# Varying an antibody against a DUF2513 protein from Blautia

The surface this antibody covered in the model was a patchwork of helices and loops, with a tryptophan and a phenylalanine among several acidic side chains and stretches of accessible backbone. It belongs to the target, a DUF2513 domain-containing protein from Blautia, of which the sequence below may be a single domain.

Target sequence: MKRNWALINSIVKTIAESDKDIFGVNDFKSAENSEEEVKYTLKLMLDRGLVFDETTRYGVVQVGQLTWMGQNYYEDKGHQKMCERL

Starting antibody Fv: VH: QVQLQESGPGLVKPSETLSLTCTVSGGSVSDELYSWGWIRQPPGKGLEWIGSILGEEFALYNPSLKSRVTISVDTSKNQFSLKMNSMTAADTAVYYCARGWGNGGGRPSRRGFNSFQYWGQGTLVTVSS VL: QSALTQPPSVSGAPGQRVAISCTGSSANIGAKNYFHWYQQLPRTAPKLLIYGNDERASGVPDRFSGSQSGTSASLVITGLQPEDEADYFCQSQIGKRYIVVFGTGTKVTVL

A model of the two together, with the target as the first chain:
């Protein structure tokens, strides 16, 4: 699978603007983004350090709130450029 | 083994700018696993976080100090630095640099986030006319 | 705007148990918080003891333990030793931006 920047930016925005503390694949899957694509994207975001790892003890992929890197990505000049890239 | 060493003037005049440098050895200041922080302690008092930097771009500051603090990285010298403007007597303290456990190196964990494992020995900065 | 409040001092005889509380305001502590603990011997830099509420840092004896309940944390020292006489600071983070906050500090005296 390849990076889906639109999905990454949508996930970042959702997490930044949500009161929830933990997110899973079901929070982001849709008719446009399959369970597999969301799972791959969450793993990519974890590996890039944008979100905290909340993966369960049994290996169910979950993410937490944005890290400092994730928050800067959302809020700063890079956020505007990256989030508008569709 | 990572080691941190503060350097800079021990005496600063009121209204002037403090400039401190932390030299990192046994590791890389550009390592995205870690954040690089400045913490101070007035004599006989508690610890106050000044700010931290992750990479060259991602700095976050104590809101009470943000207007007069800048933290930066010099990767060629393996150093990170603190500038603090408009010093007053209330800024007299021991200044520490420290490595925060944080992002990268696999997946970031909230459990250890901003735990400061390695500290410099500290440098006393006195603000006096 | 809330500090992490610790008792100014606690004391115990060698071999006894002491506990240090760290109390934060629920309004300022984020949704999921982790507390860290530091020991500071006289004229030295702080040393990480406990991270993530209850994990001992490398080389820390098992007589040191930590716990968390709500917006508060506790450090417990069992089998108190003379070398445990030091200042102890808790640490947490506030809000979605993870503003680092240290506790007010506790002096442990070994009688």
């Amino acid at each position: 699978m390849k990076r889906n920047w639109a999905l990454i930016n949508s996930i970042v925005k959702t997490i930044a603007e949500s009161d929830k503390d933990i997110f899973g694949v079901n929070d982001f899957k849709s008719a446009e983004n399959s369970e597999e694509e969301v799972k791959y994207t969450l793993k990519l975001m974890l590996d890039r350090g944008l979100v905290f790892d909340e993966t369960t003890r049994y290996g169910v992929v979950q993410v937490g709130q944005l890290t400092w890197m994730g928050q800067n990505y959302y809020e700063d000049k890079g956020h505007q450029k990256m989030c508008e890239r569709l | 083994q990572v080691q941190l060493q503060e350097s800079g003037p021990g005496l600063v005049k009121p209204s002037e700018t403090l400039s401190l440098t932390c030299t990192v050895s046994g590791g890389s200041v550009s390592d995205e696993l870690y954040s690089w922080g400045w913490i101070r302690q007035p004599p006989g008092k508690g610890l106050e976080w000044i700010g931290s930097i992750l990479g060259e771009e991602f700095a976050l500051y104590n809101p009470s100090l943000k207007s007069r603090v800048t933290i930066s990285v010099d990767t060629s010298k393996n150093q990170f630095s603190l500038k603090m403007n408009s010093m007053t007597a209330a800024d007299t303290a021991v200044y520490y640099c420290a490595r925060g456990w944080g992002n990268g190196g696999g997946r970031p964990s909230r459990r250890g986030f901003n735990s400061f494992q390695y500290w410099g020995q500290g440098t006393l900065v006195t603000v006096s006319s | 705007q809330s500090a992490l409040t610790q008792p100014p001092s606690v004391s115990g005889a060698p071999g006894q148990r002491v506990a240090i509380s760290c109390t934060g305001s629920s309004a300022n502590i984020g949704a999921k918080n982790y507390f860290h603990w530091y020991q500071q011997l006289p004229r030295t830099a702080p040393k990480l003891l406990i991270y993530g509420n209850d994990e001992r840092a490398s080389g820390v004896p098992d007589r040191f333990s930590g716990s968390q309940s709500g917006t508060s944390a506790s450090l417990v020292i069992t089998g108190l030793q003379p070398e445990d006489e030091a200042d102890y600071f808790c640490q947490s983070q506030i809000g979605k931006r993870y503003i680092v906050v240290f506790g007010t500090g506790t002096k442990v005296t070994v009688l």

All structures and binding outcomes here were computed, and none was measured. Antibody residues carry H: for the heavy chain or L: for the light chain, while target residues have no prefix. Numbering runs sequentially along each chain and follows no antibody scheme. Each candidate made one substitution in the best design so far and was compared with it.

## H:Arg110 to Val

H:Arg110, in CDR-H3, lay against the target's Phe52. Replacing it with valine brought a predicted loss, and the starting design stayed. The candidate could not be placed reliably on the target, so its contacts are unknown. Valine may be too short to cover the ring as arginine did.

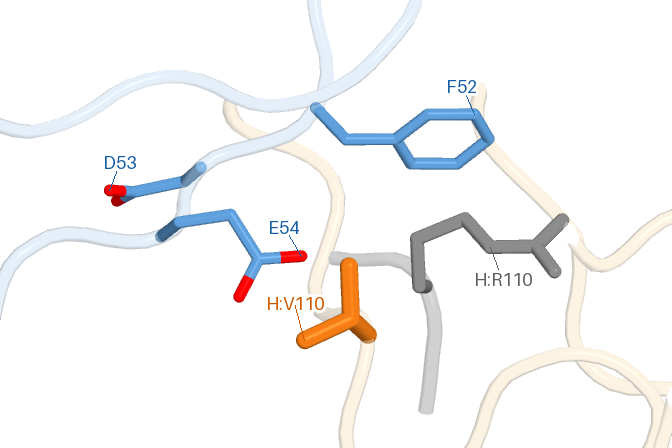
H:Arg110 to Val near Phe52, Asp53 and Glu54, with the old side chain gray, the new one orange and target residues blue. The close-ups each come from a single predicted structure, whose polar contacts are dashed; the text counts only contacts that most of the models share.

## H:Arg107 to Pro

In the same loop, H:Arg107 touched Leu46 and Asp53 and formed a salt bridge with Asp47. With proline there, predicted binding was weaker, and the substitution was dropped. No dependable pose emerged. Proline has little reach and restricts the backbone, either of which could have disturbed the fit.

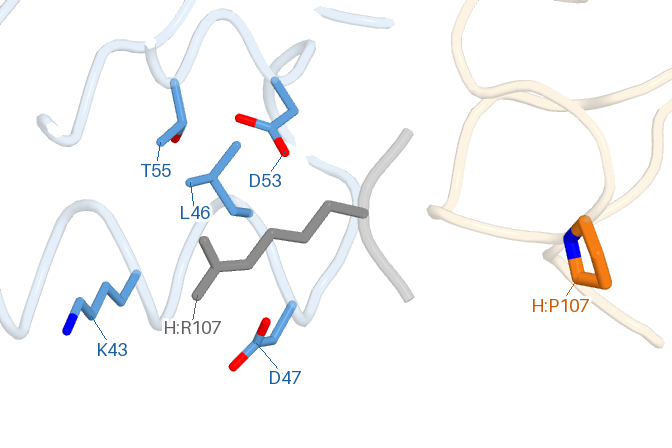
H:Arg107 to Pro, laid onto the earlier design's pose, near Leu46, Asp47 and Asp53.

## H:Gly106 to Arg

H:Gly106, also in CDR-H3, only grazed Leu46. The arginine candidate came out ahead in the prediction and became the best design so far.

H:Arg106 rested against Asp47 and formed a salt bridge with it, probably the main benefit, since glycine offered that acid no partner. Elsewhere, H:Arg107 gained a backbone hydrogen bond with Leu46 and H:Asn103 reached Phe52, while H:Leu54 lost touch with Met69.

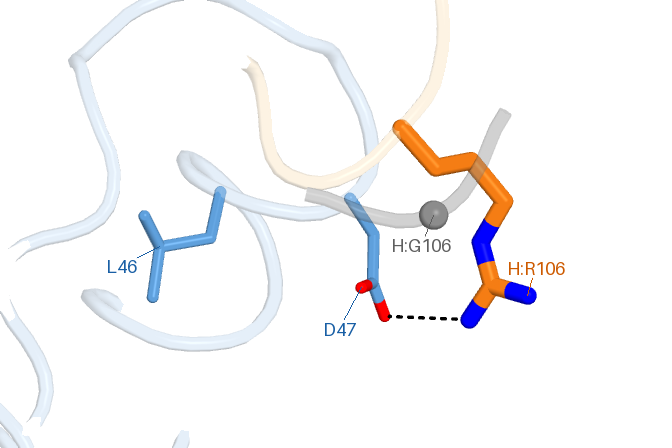
H:Gly106 to Arg beside Leu46 and Asp47.

## H:Phe113 to Gly

The ring of H:Phe113 in CDR-H3 contacted both Phe52 and Trp68. Substituting glycine caused a large predicted loss and was not kept. The model gave no trustworthy arrangement of the complex. Removing the ring presumably left a gap between the target's aromatic side chains.

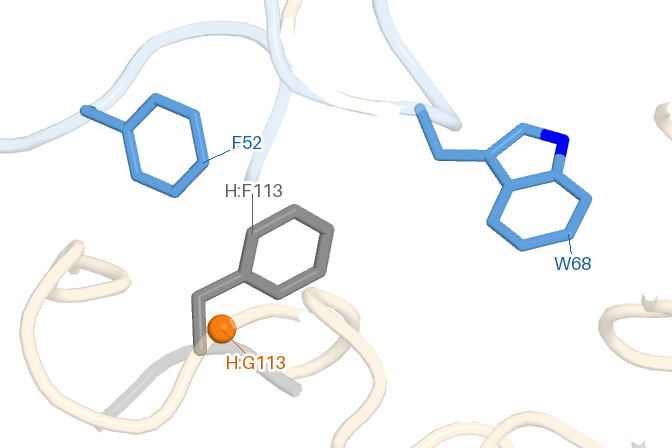
H:Phe113 to Gly with Phe52 and Trp68.

## H:Asn114 to Gly

Next along the loop, H:Asn114 sat against Trp68. Predicted affinity decreased sharply with glycine, so asparagine stayed.

The glycine made no lasting contact with the target. The salt bridge from H:Arg106 to Asp47 also disappeared, as did a backbone hydrogen bond from L:Arg97 to Trp68. These wider losses suggest that the asparagine helped hold the surrounding interface in shape.

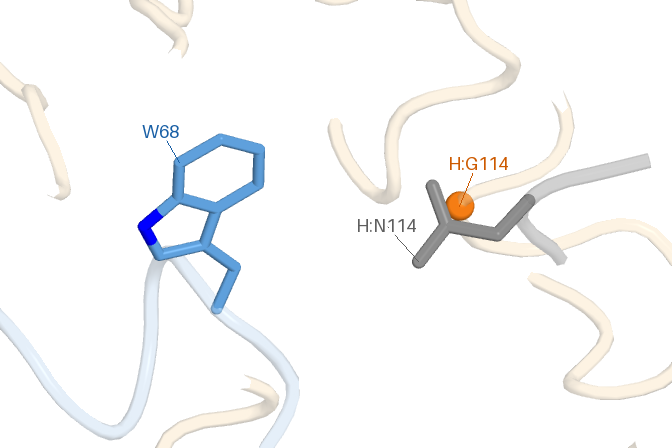
H:Asn114 to Gly next to Trp68.

## H:Arg106 to Ile

This candidate put isoleucine in place of H:Arg106, which touched Asp47 and paired with its charge. The change was computed to be unfavorable and was discarded. Isoleucine still leaned on Asp47 but could not form a salt bridge, suggesting that contact alone was worth less than contact with an opposite charge.

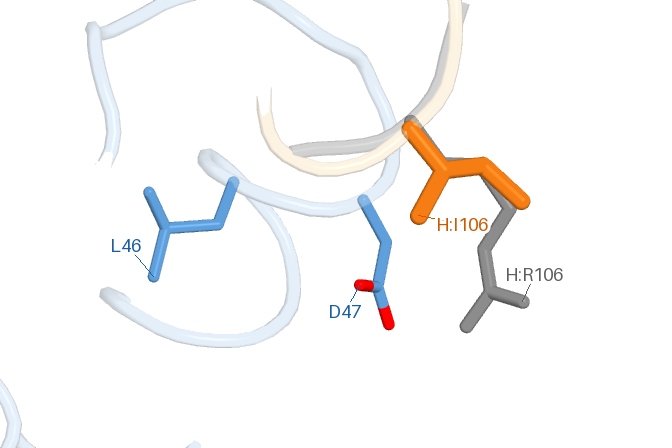
H:Arg106 to Ile beside Leu46 and Asp47.

## L:Lys96 to Phe

In CDR-L3, L:Lys96 donated hydrogen bonds to the backbone of Ile15, Ala16 and Ser18. Phenylalanine came out behind in the prediction, and lysine was retained.

The ring merely brushed Gln71. H:Arg110 picked up a salt bridge with Glu54, but H:Asn114 lost its contact with Trp68 and L:Arg97 its salt bridge with Glu75. A likely cause was that phenylalanine has nothing to replace the lysine amine among the backbone oxygens.

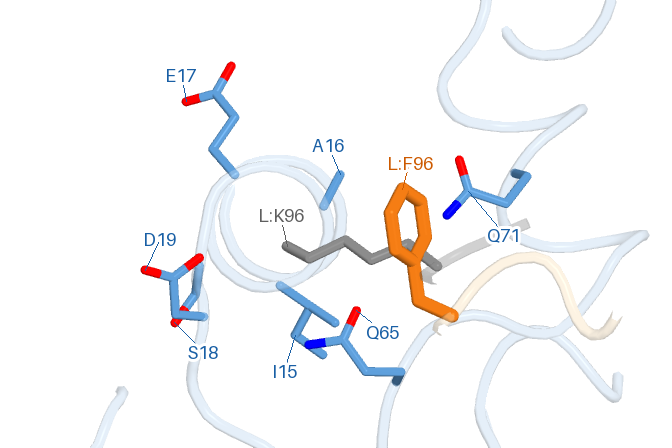
L:Lys96 to Phe near Ile15, Ala16, Ser18 and Gln71.

## L:Lys96 to Tyr

The same lysine, with its bonds to the backbone of Ile15, Ala16 and Ser18, was next changed to tyrosine. Predicted binding was much weaker, and this candidate too was set aside. Its pose was too uncertain to interpret. Although tyrosine can donate a hydrogen bond, both aromatic results suggest that the site suits a flexible, charged donor better than a rigid ring.

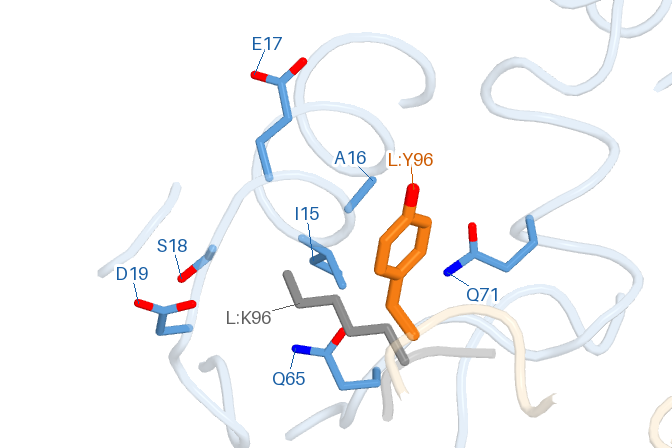
L:Lys96 to Tyr near Ile15, Ala16 and Ser18.

## H:Arg107 to Ser

By now H:Arg107 touched Leu46 and Asp53, formed salt bridges with Asp47 and Asp53, and shared a backbone hydrogen bond with Leu46. Shortening it to serine gave a predicted loss, so arginine remained.

Serine preserved the backbone bond and the contact with Asp53, but gave up the salt bridges and the packing against Leu46. This candidate alone could not tell whether size or charge mattered more.

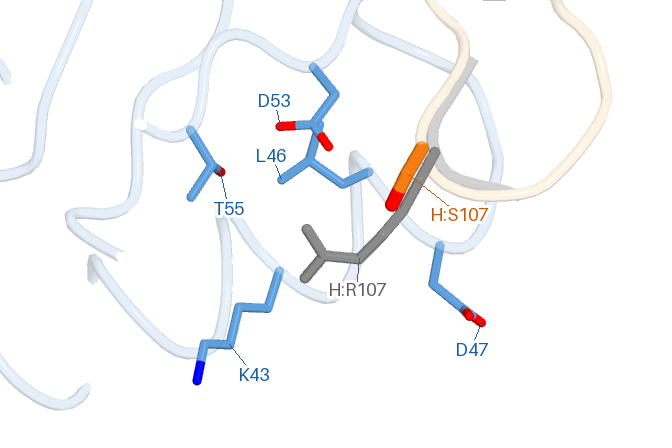
H:Arg107 to Ser among Leu46, Asp47 and Asp53.

## H:Leu60 to Tyr

H:Leu60, in CDR-H2, nestled against Trp68. Tyrosine at this position was computed to be strongly unfavorable and went no further. With no reliable pose to inspect, crowding is only a guess: the longer, polar-tipped ring may not have fitted where leucine did.

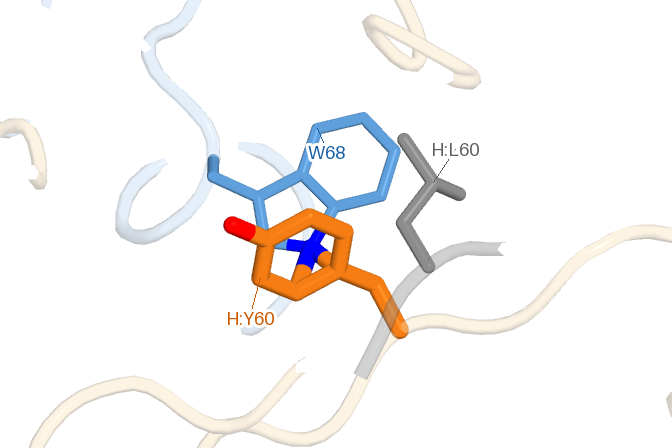
H:Leu60 to Tyr next to Trp68.

## H:Arg106 to Asp

Here aspartate replaced H:Arg106, the salt-bridge partner of Asp47. The candidate came out far behind in the prediction and was rejected.

The new carboxylate sat close to that of Asp47, presumably turning attraction into repulsion. Charge would explain the order at this position, with positive arginine ahead of neutral glycine and isoleucine, and negative aspartate causing the steepest predicted loss.

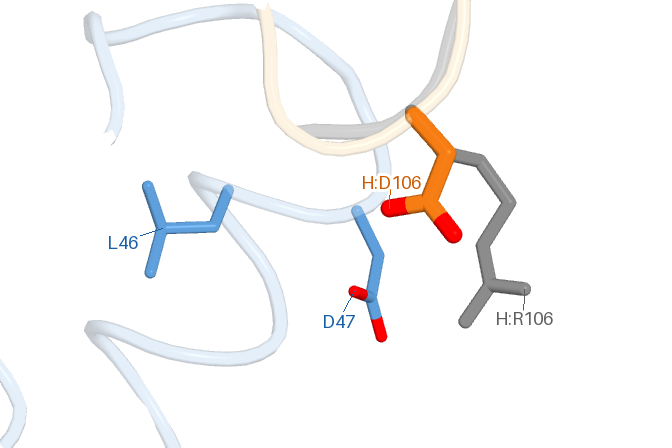
H:Arg106 to Asp beside Leu46 and Asp47.

## H:Asn103 to Gly

H:Asn103, in CDR-H3, was in contact with Phe52, Thr67 and Trp68. Predicted affinity increased when it became glycine, and this candidate took over as the best design so far.

Glycine made only glancing contact with Gly49, Phe52 and Thr67, so the contacts do not explain the result. Perhaps the loop settled more easily, or a polar amide no longer had to shed water beside aromatic rings.

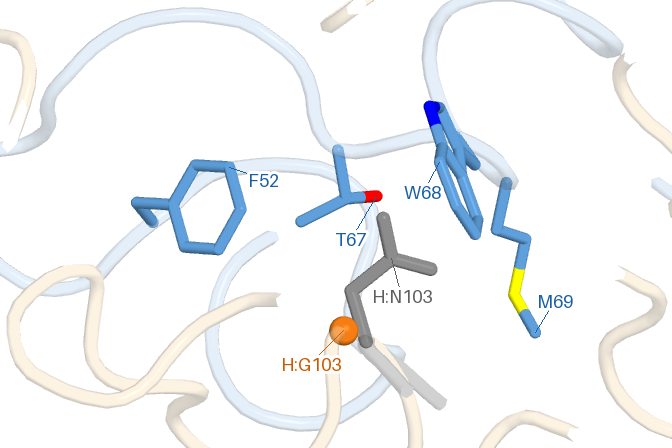
H:Asn103 to Gly near Phe52, Thr67, Trp68 and Met69.

## L:Lys32 to Arg

L:Lys32, in CDR-L1, lay against Asp21 and Ile22. Arginine left predicted binding essentially unchanged and was not adopted.

It kept those contacts and added a salt bridge with Glu54. Lysine had made that same bridge in the starting design, so the two positive side chains may simply be interchangeable here.

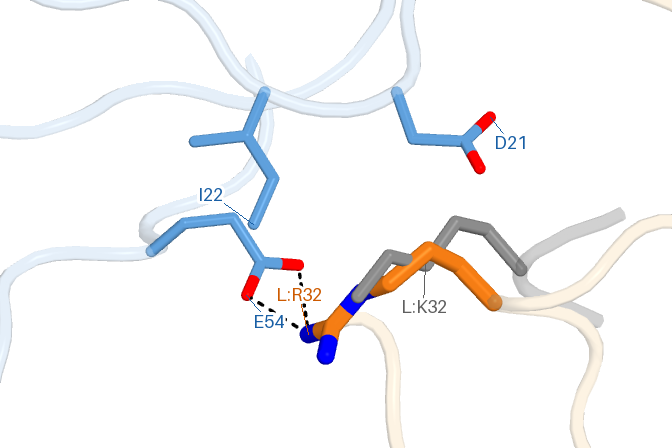
L:Lys32 to Arg with Asp21, Ile22 and Glu54.

## H:Phe113 to Trp

This substitution enlarged H:Phe113, which touched Phe52 and Trp68, to tryptophan. The result was a large predicted loss, and phenylalanine stayed.

The new ring kept both partners and reached Gln65. L:Lys96 also gained contact with Gln65, and H:Arg110 formed a salt bridge with Glu54. However, H:Asn114 came off Trp68, L:Lys96 stopped resting on Ala16, and L:Arg97 lost its backbone hydrogen bond to Trp68. The extra bulk seems to have displaced its neighbors. Together with the glycine result, this points to a space sized for phenylalanine.

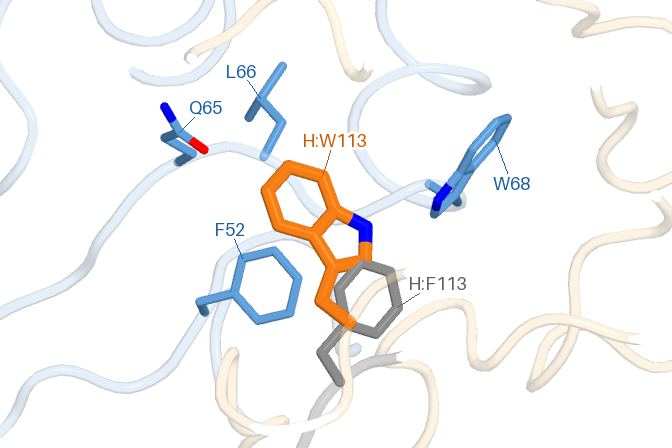
H:Phe113 to Trp among Phe52, Gln65, Leu66 and Trp68.

## L:Ala31 to Ser

L:Ala31, in CDR-L1, made only faint contact with Asp21. Serine was computed to be about neutral, and the best design so far stood. It held no persistent contact with the target, so the added hydroxyl apparently had little to act on.

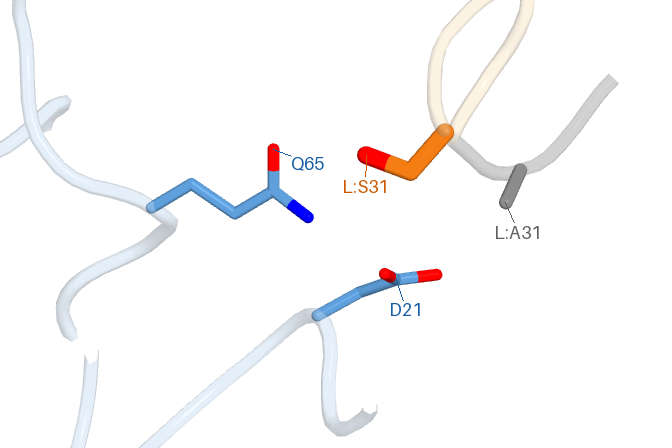
L:Ala31 to Ser near Asp21 and Gln65.

## H:Arg107 to Tyr

Tyrosine replaced H:Arg107, which had salt bridges with Asp47 and Asp53, a hydrogen bond to Thr55, packing against Leu46 and Asp53, and a backbone bond with Leu46. Predicted binding was stronger, and the substitution was kept.

Tyrosine retained the backbone bond and lay across Leu46, Asp47 and Asp53, without the salt bridges or the bond to Thr55. Positive charge therefore appeared dispensable here. Since the smaller serine and proline both brought predicted losses, the likelier need was a side chain large enough to cover this patch.

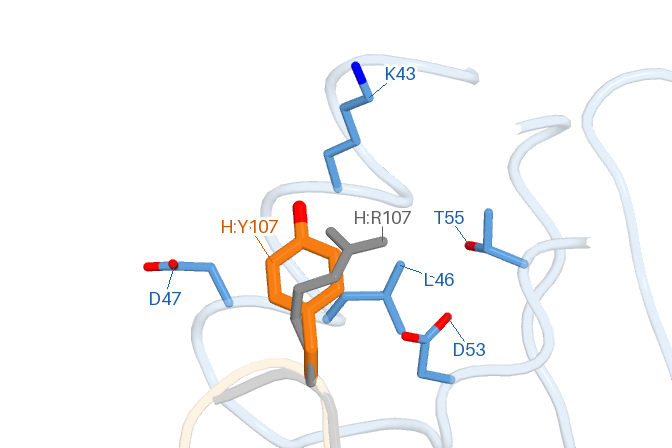
H:Arg107 to Tyr among Leu46, Asp47, Asp53 and Thr55.

## The resulting design

The best design overall carried H:Gly106 to Arg, H:Asn103 to Gly and H:Arg107 to Tyr, all in CDR-H3. It showed a large predicted gain over the start, and its interface was modelled with confidence.

Final sequence: VH: QVQLQESGPGLVKPSETLSLTCTVSGGSVSDELYSWGWIRQPPGKGLEWIGSILGEEFALYNPSLKSRVTISVDTSKNQFSLKMNSMTAADTAVYYCARGWGGGGRYPSRRGFNSFQYWGQGTLVTVSS VL: QSALTQPPSVSGAPGQRVAISCTGSSANIGAKNYFHWYQQLPRTAPKLLIYGNDERASGVPDRFSGSQSGTSASLVITGLQPEDEADYFCQSQIGKRYIVVFGTGTKVTVL

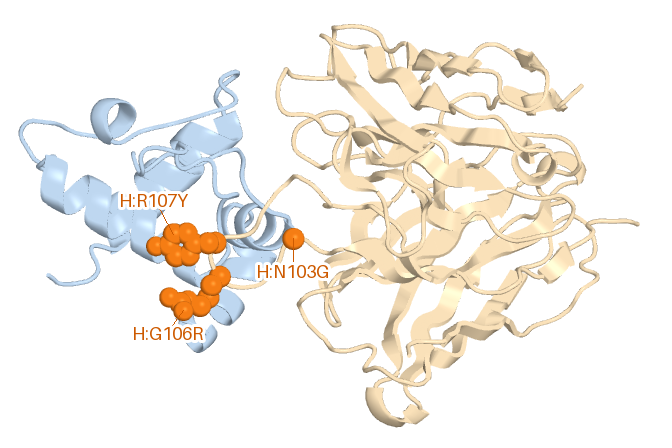
The whole final complex, with the target pale blue, the antibody pale orange and the side chains that differ from the start as orange spheres.

## What this target wants from a binder

The predictions favor a close fit around Phe52 and Trp68. H:Phe113 spanned both, H:Leu60 and H:Asn114 met Trp68, and H:Arg110 met Phe52. Every replacement tried at these positions weakened predicted binding, so the advice is to keep them, avoiding extra bulk at H:60 and H:113 and smaller side chains at H:110, H:113 and H:114. H:Pro108 and L:Tyr98 also touched this region and bonded to the target's backbone, but were not varied.

Around Asp47, the predictions favor a positive side chain at H:106 and argue strongly against an acid. At H:107 they favor a broad tyrosine ring over arginine, and disfavor serine and proline. At H:103 they prefer glycine to asparagine, despite its lighter contact.

On the light chain, they favor lysine over an aromatic ring at L:96, facing the backbone of Ile15, Ala16 and Ser18. Conservative changes at L:31 and L:32 made little predicted difference. Throughout, an added contact or salt bridge was no guarantee of a predicted gain, especially when neighboring residues lost contacts of their own.